# Nanobody recognition of an SPX domain-containing protein from Monilinia

A helical surface that mixes carboxylates with nonpolar side chains poses a double problem. Acidic groups give up their water reluctantly unless offered a charge or hydrogen bond in return, while nonpolar groups need a partner of matching shape. The target here, an SPX domain-containing protein from Monilinia, presented such a surface to a nanobody.

Target sequence: MSQNNTTHEFEMNFDEYIESIHSDLAYWEMLDETEVAITEQIARYEDRFLNTNFKIMVMERKRRQLASDSITPRVRQVELLSEYDNILNLLHPVLEWLKAQKEDLKDLWEARVRGDVETARDIEEAMDLEPAYF

Starting nanobody: QVQLVESGGGLVQAGGSLRLSCAASGLNFRYRDLGWFRQAPGKEREFVAAIYSSGGAYYADSVKGRFTISRDNSKNTQYLQMNSLKPEDTAVYYCAATKKQSGIPITGFDYWGQGTQVTVSS

Every structure and binding verdict below came from computation, with no experimental measurement behind it. Residues are numbered sequentially along each chain, not by an antibody convention.

The starting nanobody used two of its binding loops. In CDR1, Arg30 formed salt bridges with target Asp104 and Asp107, Tyr31 hydrogen-bonded to target Asp107, and Arg32 paired with target Asp122 and Glu125. In CDR3, Lys99, Lys100 and Gln101 engaged target Glu125, Asp128 and Asp104, respectively. Each variant carried mutations in the nanobody and was compared with the baseline, the best design up to that point.

1. Ile106Glu, in CDR3, left predicted binding essentially unchanged. Neither the branched hydrocarbon nor the carboxylate kept up any contact with the target, which probably explains why such different chemistries were interchangeable. The starting design remained the baseline.

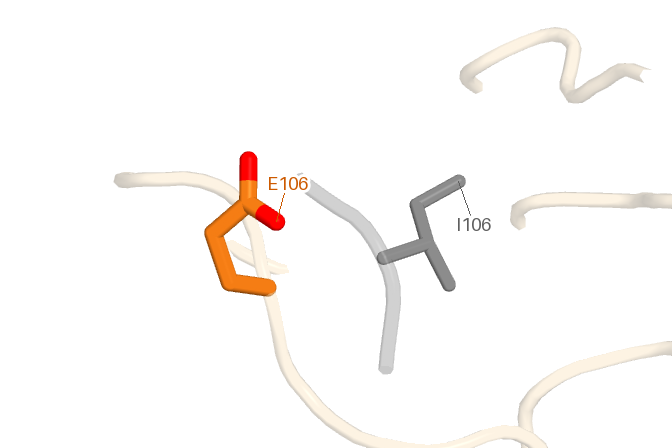
Ile106Glu, with no target residue near enough to draw; close-ups show the old side chain in gray, the new in orange and target residues in blue. Each close-up shows one of several predicted models, with close polar atoms joined by dashes; the text follows the consensus of the predictions, so the two can differ.

2. Tyr52Phe + Tyr58Phe + Gln101Arg + Gly103Pro was predicted to boost binding. In CDR2, where neither tyrosine had made lasting contact, Phe52 lay against target Pro93, Glu96 and Trp97, and Phe58 against target His92, Pro93 and Glu96. In CDR3, Pro103 newly met target Val94 and Trp97. Arg101 kept glutamine's backbone hydrogen bond with target Ala126, replaced its hydrogen bond to target Asp104 with a salt bridge, and reached target Ala100 and Gln101. Nonpolar burial and charge pairing plausibly both helped, though no single mutation could be credited. All four were carried forward.

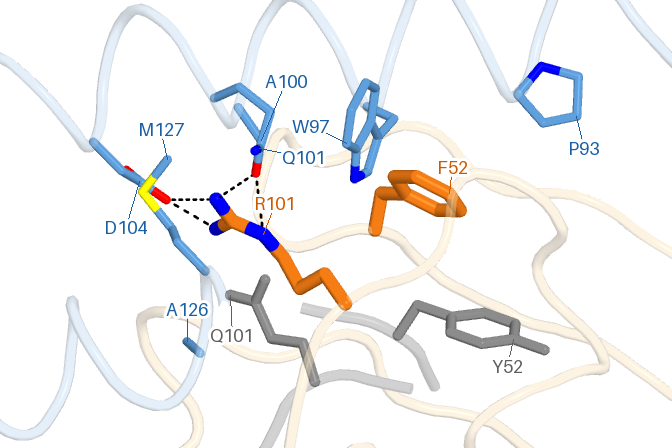
Gln101Arg and Tyr52Phe, with target Pro93, Trp97, Ala100, Gln101, Asp104 and Ala126.

3. Ser54Trp, in CDR2, made the nanobody far less likely to bind, by the model. Serine had hydrogen-bonded to target Glu96 and rested against target Lys99. The indole instead leaned on target Pro93 and Glu96, while binder Phe52 and Phe58 lost part of their packing, suggesting that it crowded its neighbours. Ser54 stayed.

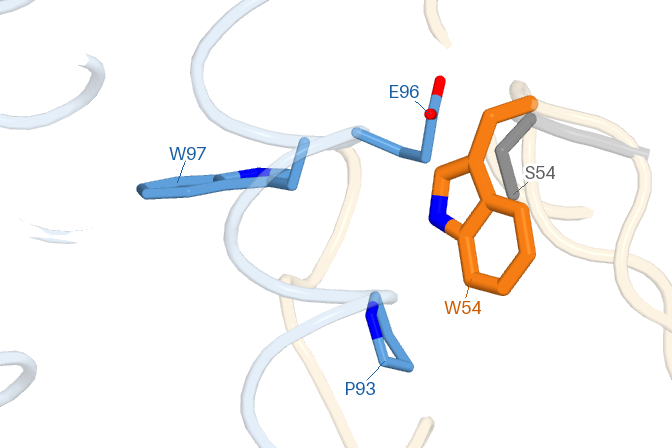
Ser54Trp beside target Pro93, Glu96 and Trp97, with the old binder superimposed on the new pose.

4. Phe52Lys was predicted to diminish binding sharply. The ring's contacts with target Pro93, Glu96 and Trp97 vanished, and lysine found no stable partner despite the nearby glutamate. A flexible cation apparently could not replace a flat nonpolar face, and the baseline stood.

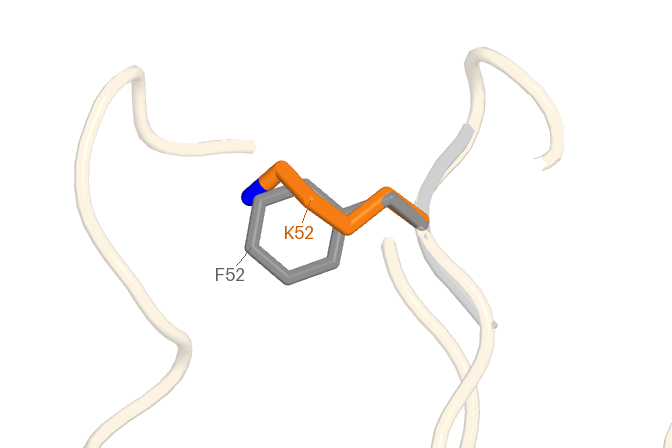
Phe52Lys, with no target residue close enough to draw.

5. With Lys100Val in CDR3, the nanobody was more likely to bind, by the model. Valine still touched target Asp128 but gave up lysine's salt bridge to it. Binder Lys99 also lost its salt bridge to target Glu125, while binder Arg32 gained a hydrogen bond to the backbone of target Asp122. These contacts do not readily explain the gain; the branched side chain may have steadied the loop. Val100 joined the baseline.

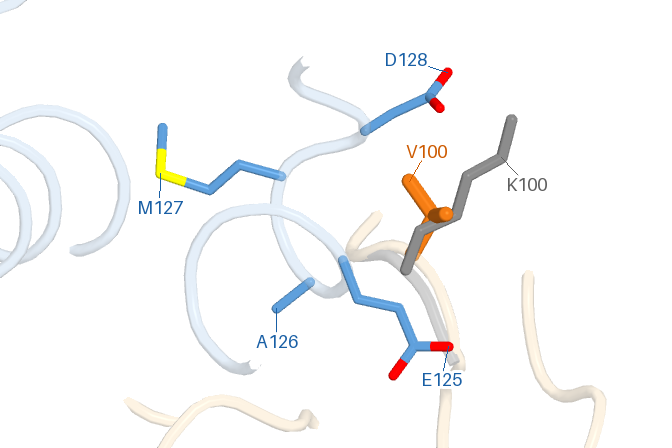
Lys100Val, with target Glu125, Ala126, Met127 and Asp128.

6. Tyr31Gly, in CDR1, was predicted to diminish binding greatly. Tyrosine had covered target Asp104, Asp122 and Ile123 and hydrogen-bonded to target Asp107. With glycine, the nanobody could not be placed reliably, suggesting that the side chain had served as an anchor. The variant was dropped.

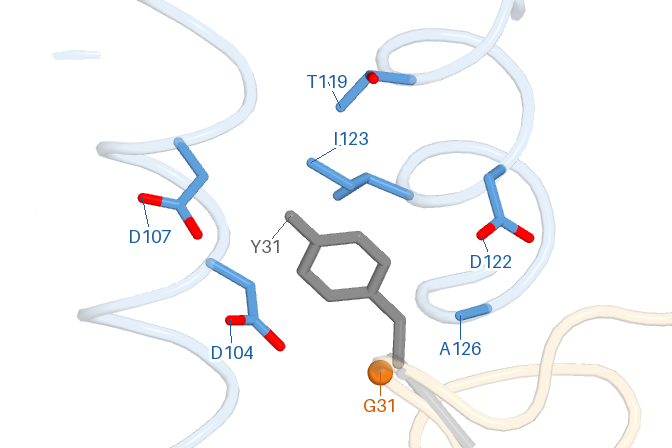
Tyr31Gly overlaid on the earlier design's pose, with target Asp104, Asp107, Asp122 and Ile123.

7. Tyr31Phe left the nanobody less likely to bind, by the model. The ring kept its place against target Asp104, Asp122 and Ile123, but the hydrogen bond to target Asp107 disappeared, along with some contacts elsewhere. The penalty was smaller than for glycine, implying that ring and hydroxyl each contributed. Tyr31 was retained.

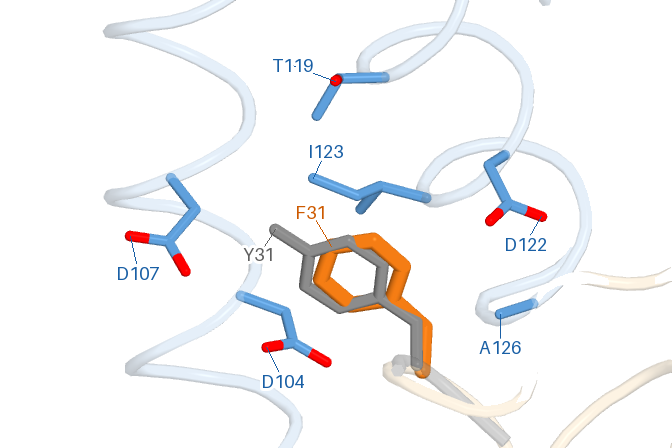
Tyr31Phe, with target Asp104, Asp107, Asp122 and Ile123.

8. Phe52Trp diminished predicted binding. The larger ring still met target Pro93 and Glu96 but missed Trp97, and binder Phe58 came away from target His92 and Pro93. An indole seemed to fit this space less well than a phenyl ring, and Phe52 stayed.

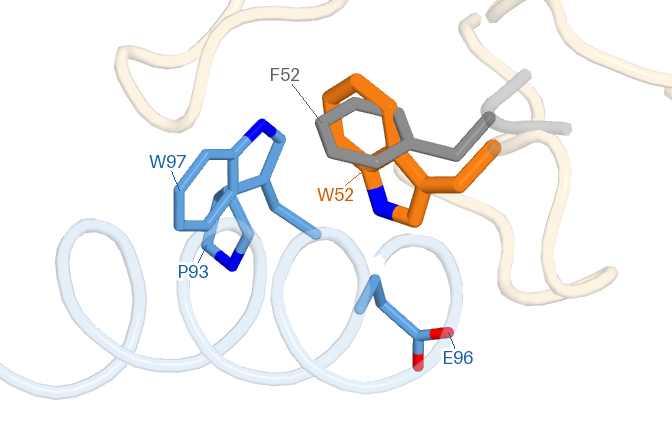
Phe52Trp, with target Pro93, Glu96 and Trp97.

9. Phe52His + Ser54His + Arg101Val + Pro103Tyr was much less likely to bind, by the model, and yielded no dependable pose. It replaced residues that had packed around target Trp97, the serine bonded to target Glu96 and the arginine paired with target Asp104. The loss could not be apportioned among them, and none was kept.

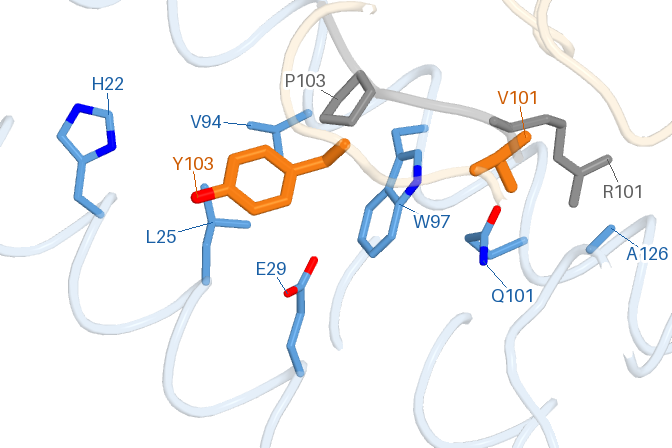
Arg101Val and Pro103Tyr, with target His22, Leu25, Glu29, Val94, Trp97, Gln101 and Ala126.

10. Asp33Asn, in CDR1, was predicted to boost binding. Neither residue engaged the target consistently, yet binder Arg101 gained a hydrogen bond to the backbone of target Ala100 and settled against target Asp104 and Met127. The effect was presumably indirect: removing a negative charge may have eased the approach to an acidic surface. This variant became the baseline.

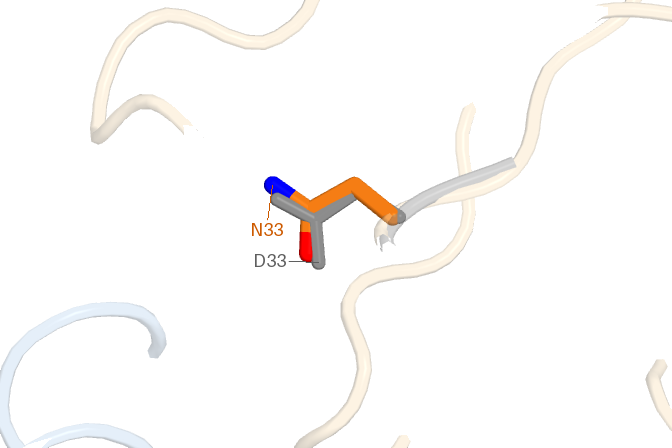
Asp33Asn, with no target residue within drawing range.

11. Pro103Gly made binding far less likely, by the model. Proline had fitted against target Val94 and Trp97, whereas glycine only grazed Trp97, and binder Arg101 lost its recently gained contacts. Proline probably supplied both a nonpolar surface and a restraint on CDR3, and it was retained.

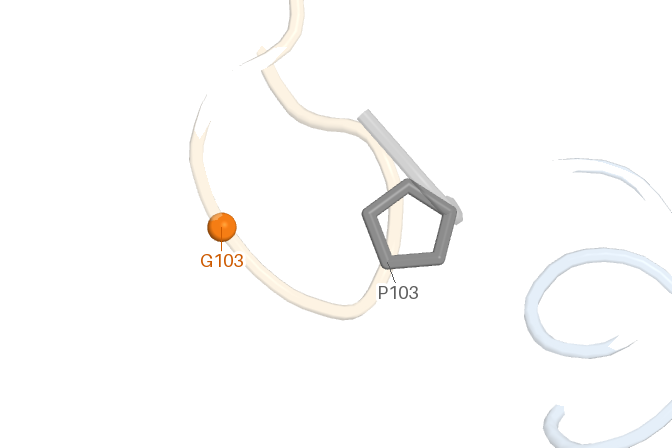
Pro103Gly, with the old binder superimposed on the new pose and no target residue near enough to draw.

12. Asn33Asp + Phe52Tyr + Phe58Tyr + Pro103Gly, all returns to starting residues, was predicted to diminish binding markedly. Tyr52 kept target Pro93 and Glu96 but lost Trp97, Tyr58 shifted to target Asn89, and Gly103 merely brushed the surface. Hydroxyl groups may suit this patch poorly, but Pro103Gly alone had caused a large loss, so the tyrosines' share was uncertain. The baseline held.

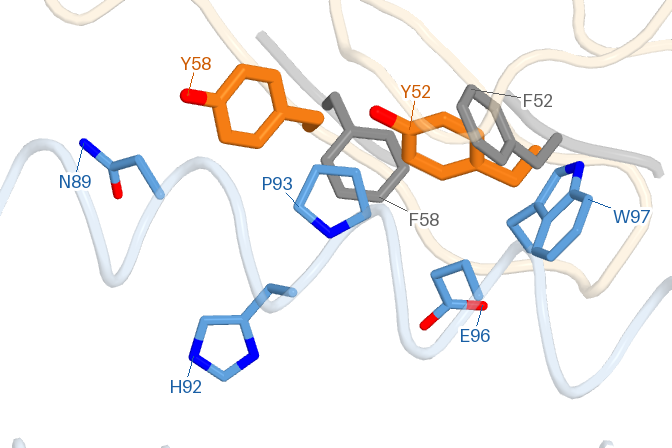
Phe52Tyr and Phe58Tyr, with target Asn89, His92, Pro93, Glu96 and Trp97.

13. Tyr31Arg + Phe52Asn + Ser54Trp + Lys99His, spanning all three loops, was far less likely to bind, by the model. No trustworthy pose emerged. The variant lacked the rings that had met target Ile123 and Trp97 and included Ser54Trp, already unfavorable alone. The effect of replacing binder Lys99, which had rested on target Glu125, could not be separated. Nothing was carried forward.

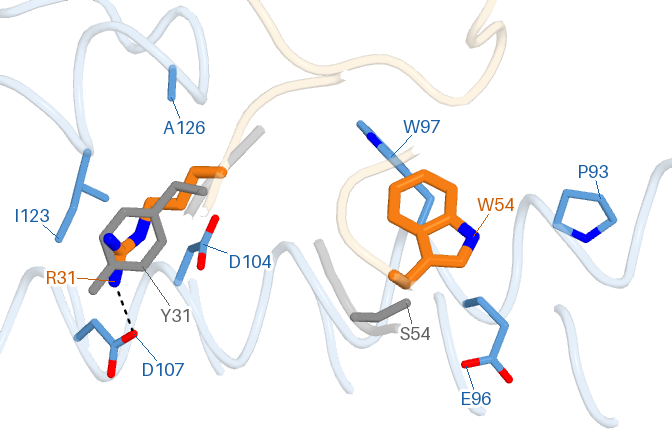
Tyr31Arg and Ser54Trp, with target Pro93, Glu96, Trp97, Asp104, Asp107 and Ile123.

14. Arg101Phe, in CDR3, was predicted to diminish binding severely, and it left the nanobody's placement uncertain. Arginine had bridged the target segments bearing Asp104 and Met127. A phenyl ring could reproduce neither its salt bridge to target Asp104 nor its hydrogen bond to target Gln101, which likely accounted for the loss. Arg101 stayed.

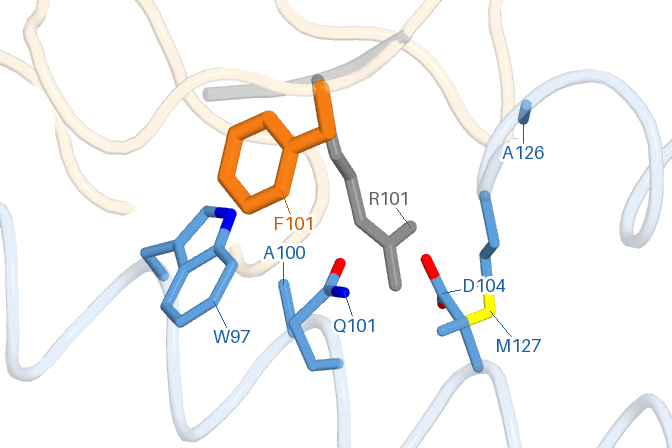
Arg101Phe, with target Trp97, Ala100, Gln101, Asp104, Ala126 and Met127.

15. Phe52Ile + Ser53Ile + Ser54Leu + Phe58Leu, all in CDR2, greatly diminished predicted binding. Ile52, Ile53 and Leu58 made no persistent contact, while Leu54 traded serine's hydrogen bonds to target Glu96 for packing against target Pro93 and Trp97. Hydrophobicity alone appeared insufficient for this patch, and the variant was set aside.

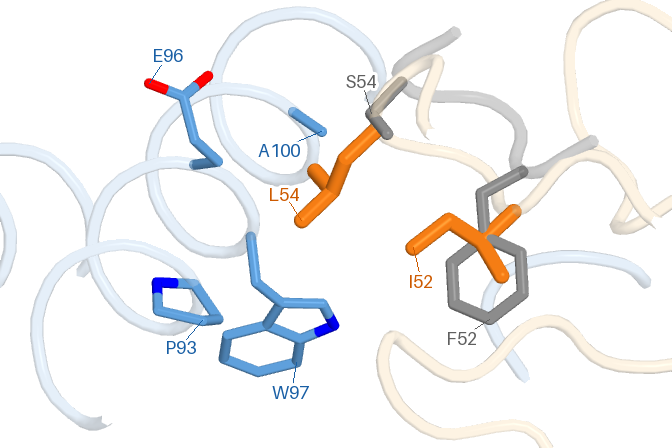
Ser54Leu and Phe52Ile beside target Pro93, Glu96, Trp97 and Ala100, with the old binder superimposed on the new pose.

16. With Phe58Tyr + Val100Arg + Pro103Gly + Pro105Ser, binding became much less likely, by the model, and no reliable arrangement was found. Binder Phe58 and both CDR3 prolines had lined the target surface around Pro93 and Val94. A positive charge at the position facing target Asp128 did not rescue the combination, though the presence of Pro103Gly prevented judging the other mutations. The baseline was unchanged.

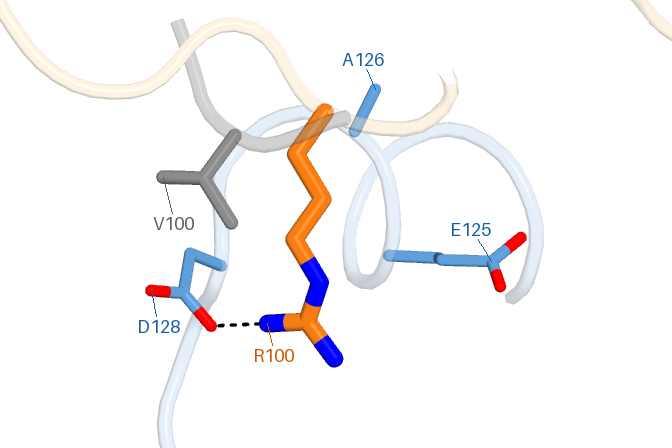
Val100Arg, with target Glu125, Ala126 and Asp128.

17. Phe58Trp, in CDR2, was predicted to diminish binding. The indole stayed against target His92 and Pro93 but no longer met Glu96, and binder Arg101 lost touch with target Met127. As at position 52, the bigger ring seemed a poorer match in shape. Phe58 was kept.

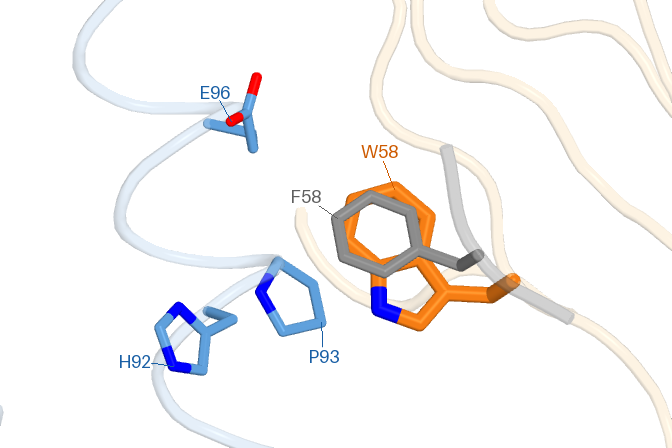
Phe58Trp, with target His92, Pro93 and Glu96.

18. Asn28Arg + Tyr31Leu + Arg32Lys + Pro105Val was far less likely to bind, by the model, and its pose was unresolved. In CDR1, Asn28 and Arg32 had bonded to target Asp122, and Tyr31 to target Asp107; in CDR3, Pro105 had touched target Pro93. Extra positive charge apparently could not make up for disturbing these specific pairings, though no mutation was isolated. The variant was discarded.

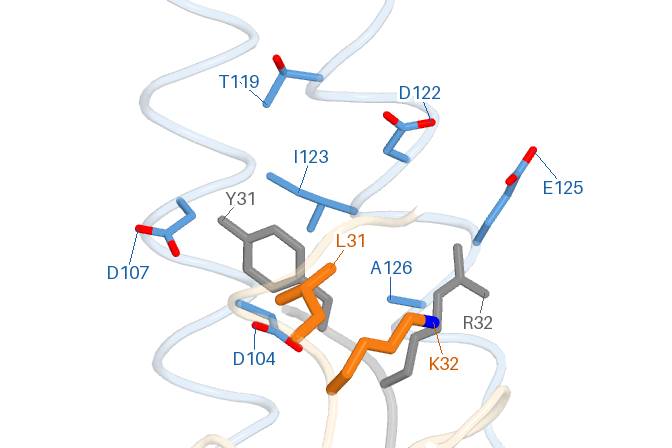
Tyr31Leu and Arg32Lys, with target Asp104, Asp107, Asp122, Ile123 and Glu125.

The best design overall was variant 10, carrying Asp33Asn + Tyr52Phe + Tyr58Phe + Lys100Val + Gln101Arg + Gly103Pro. By the model, it was far more likely to bind than the starting nanobody, and its interface was predicted with confidence.

Final nanobody: QVQLVESGGGLVQAGGSLRLSCAASGLNFRYRNLGWFRQAPGKEREFVAAIFSSGGAFYADSVKGRFTISRDNSKNTQYLQMNSLKPEDTAVYYCAATKVRSPIPITGFDYWGQGTQVTVSS

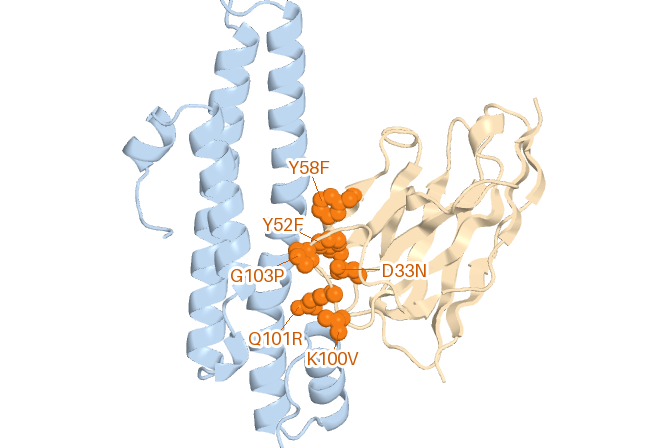
The whole final complex, with the target in pale blue, the binder in pale orange and side chains that differ from the start as orange spheres.

Against this target, the predictions favor a binder that serves two kinds of surface. The acidic region calls for well-placed cations and hydrogen-bond donors: binder Arg101 at target Asp104, binder Arg30 and Tyr31 at target Asp107, and binder Arg32 at target Asp122 and Glu125. Single mutations support the roles of Tyr31 and Arg101, whereas those of Arg30 and Arg32 rest mainly on modelled contacts. Charge is not wanted everywhere, since valine was preferred to lysine at binder position 100, and asparagine to aspartate at 33.

For the nonpolar patch around target Pro93, Val94 and Trp97, the predictions favor phenylalanine at binder positions 52 and 58 and proline at 103, with a small serine at 54 to hydrogen-bond to target Glu96. They argue against tryptophan at 52, 54 or 58, lysine at 52, wholesale aliphatic replacement in CDR2, glycine at 31 or 103, and phenylalanine in place of Tyr31 or Arg101.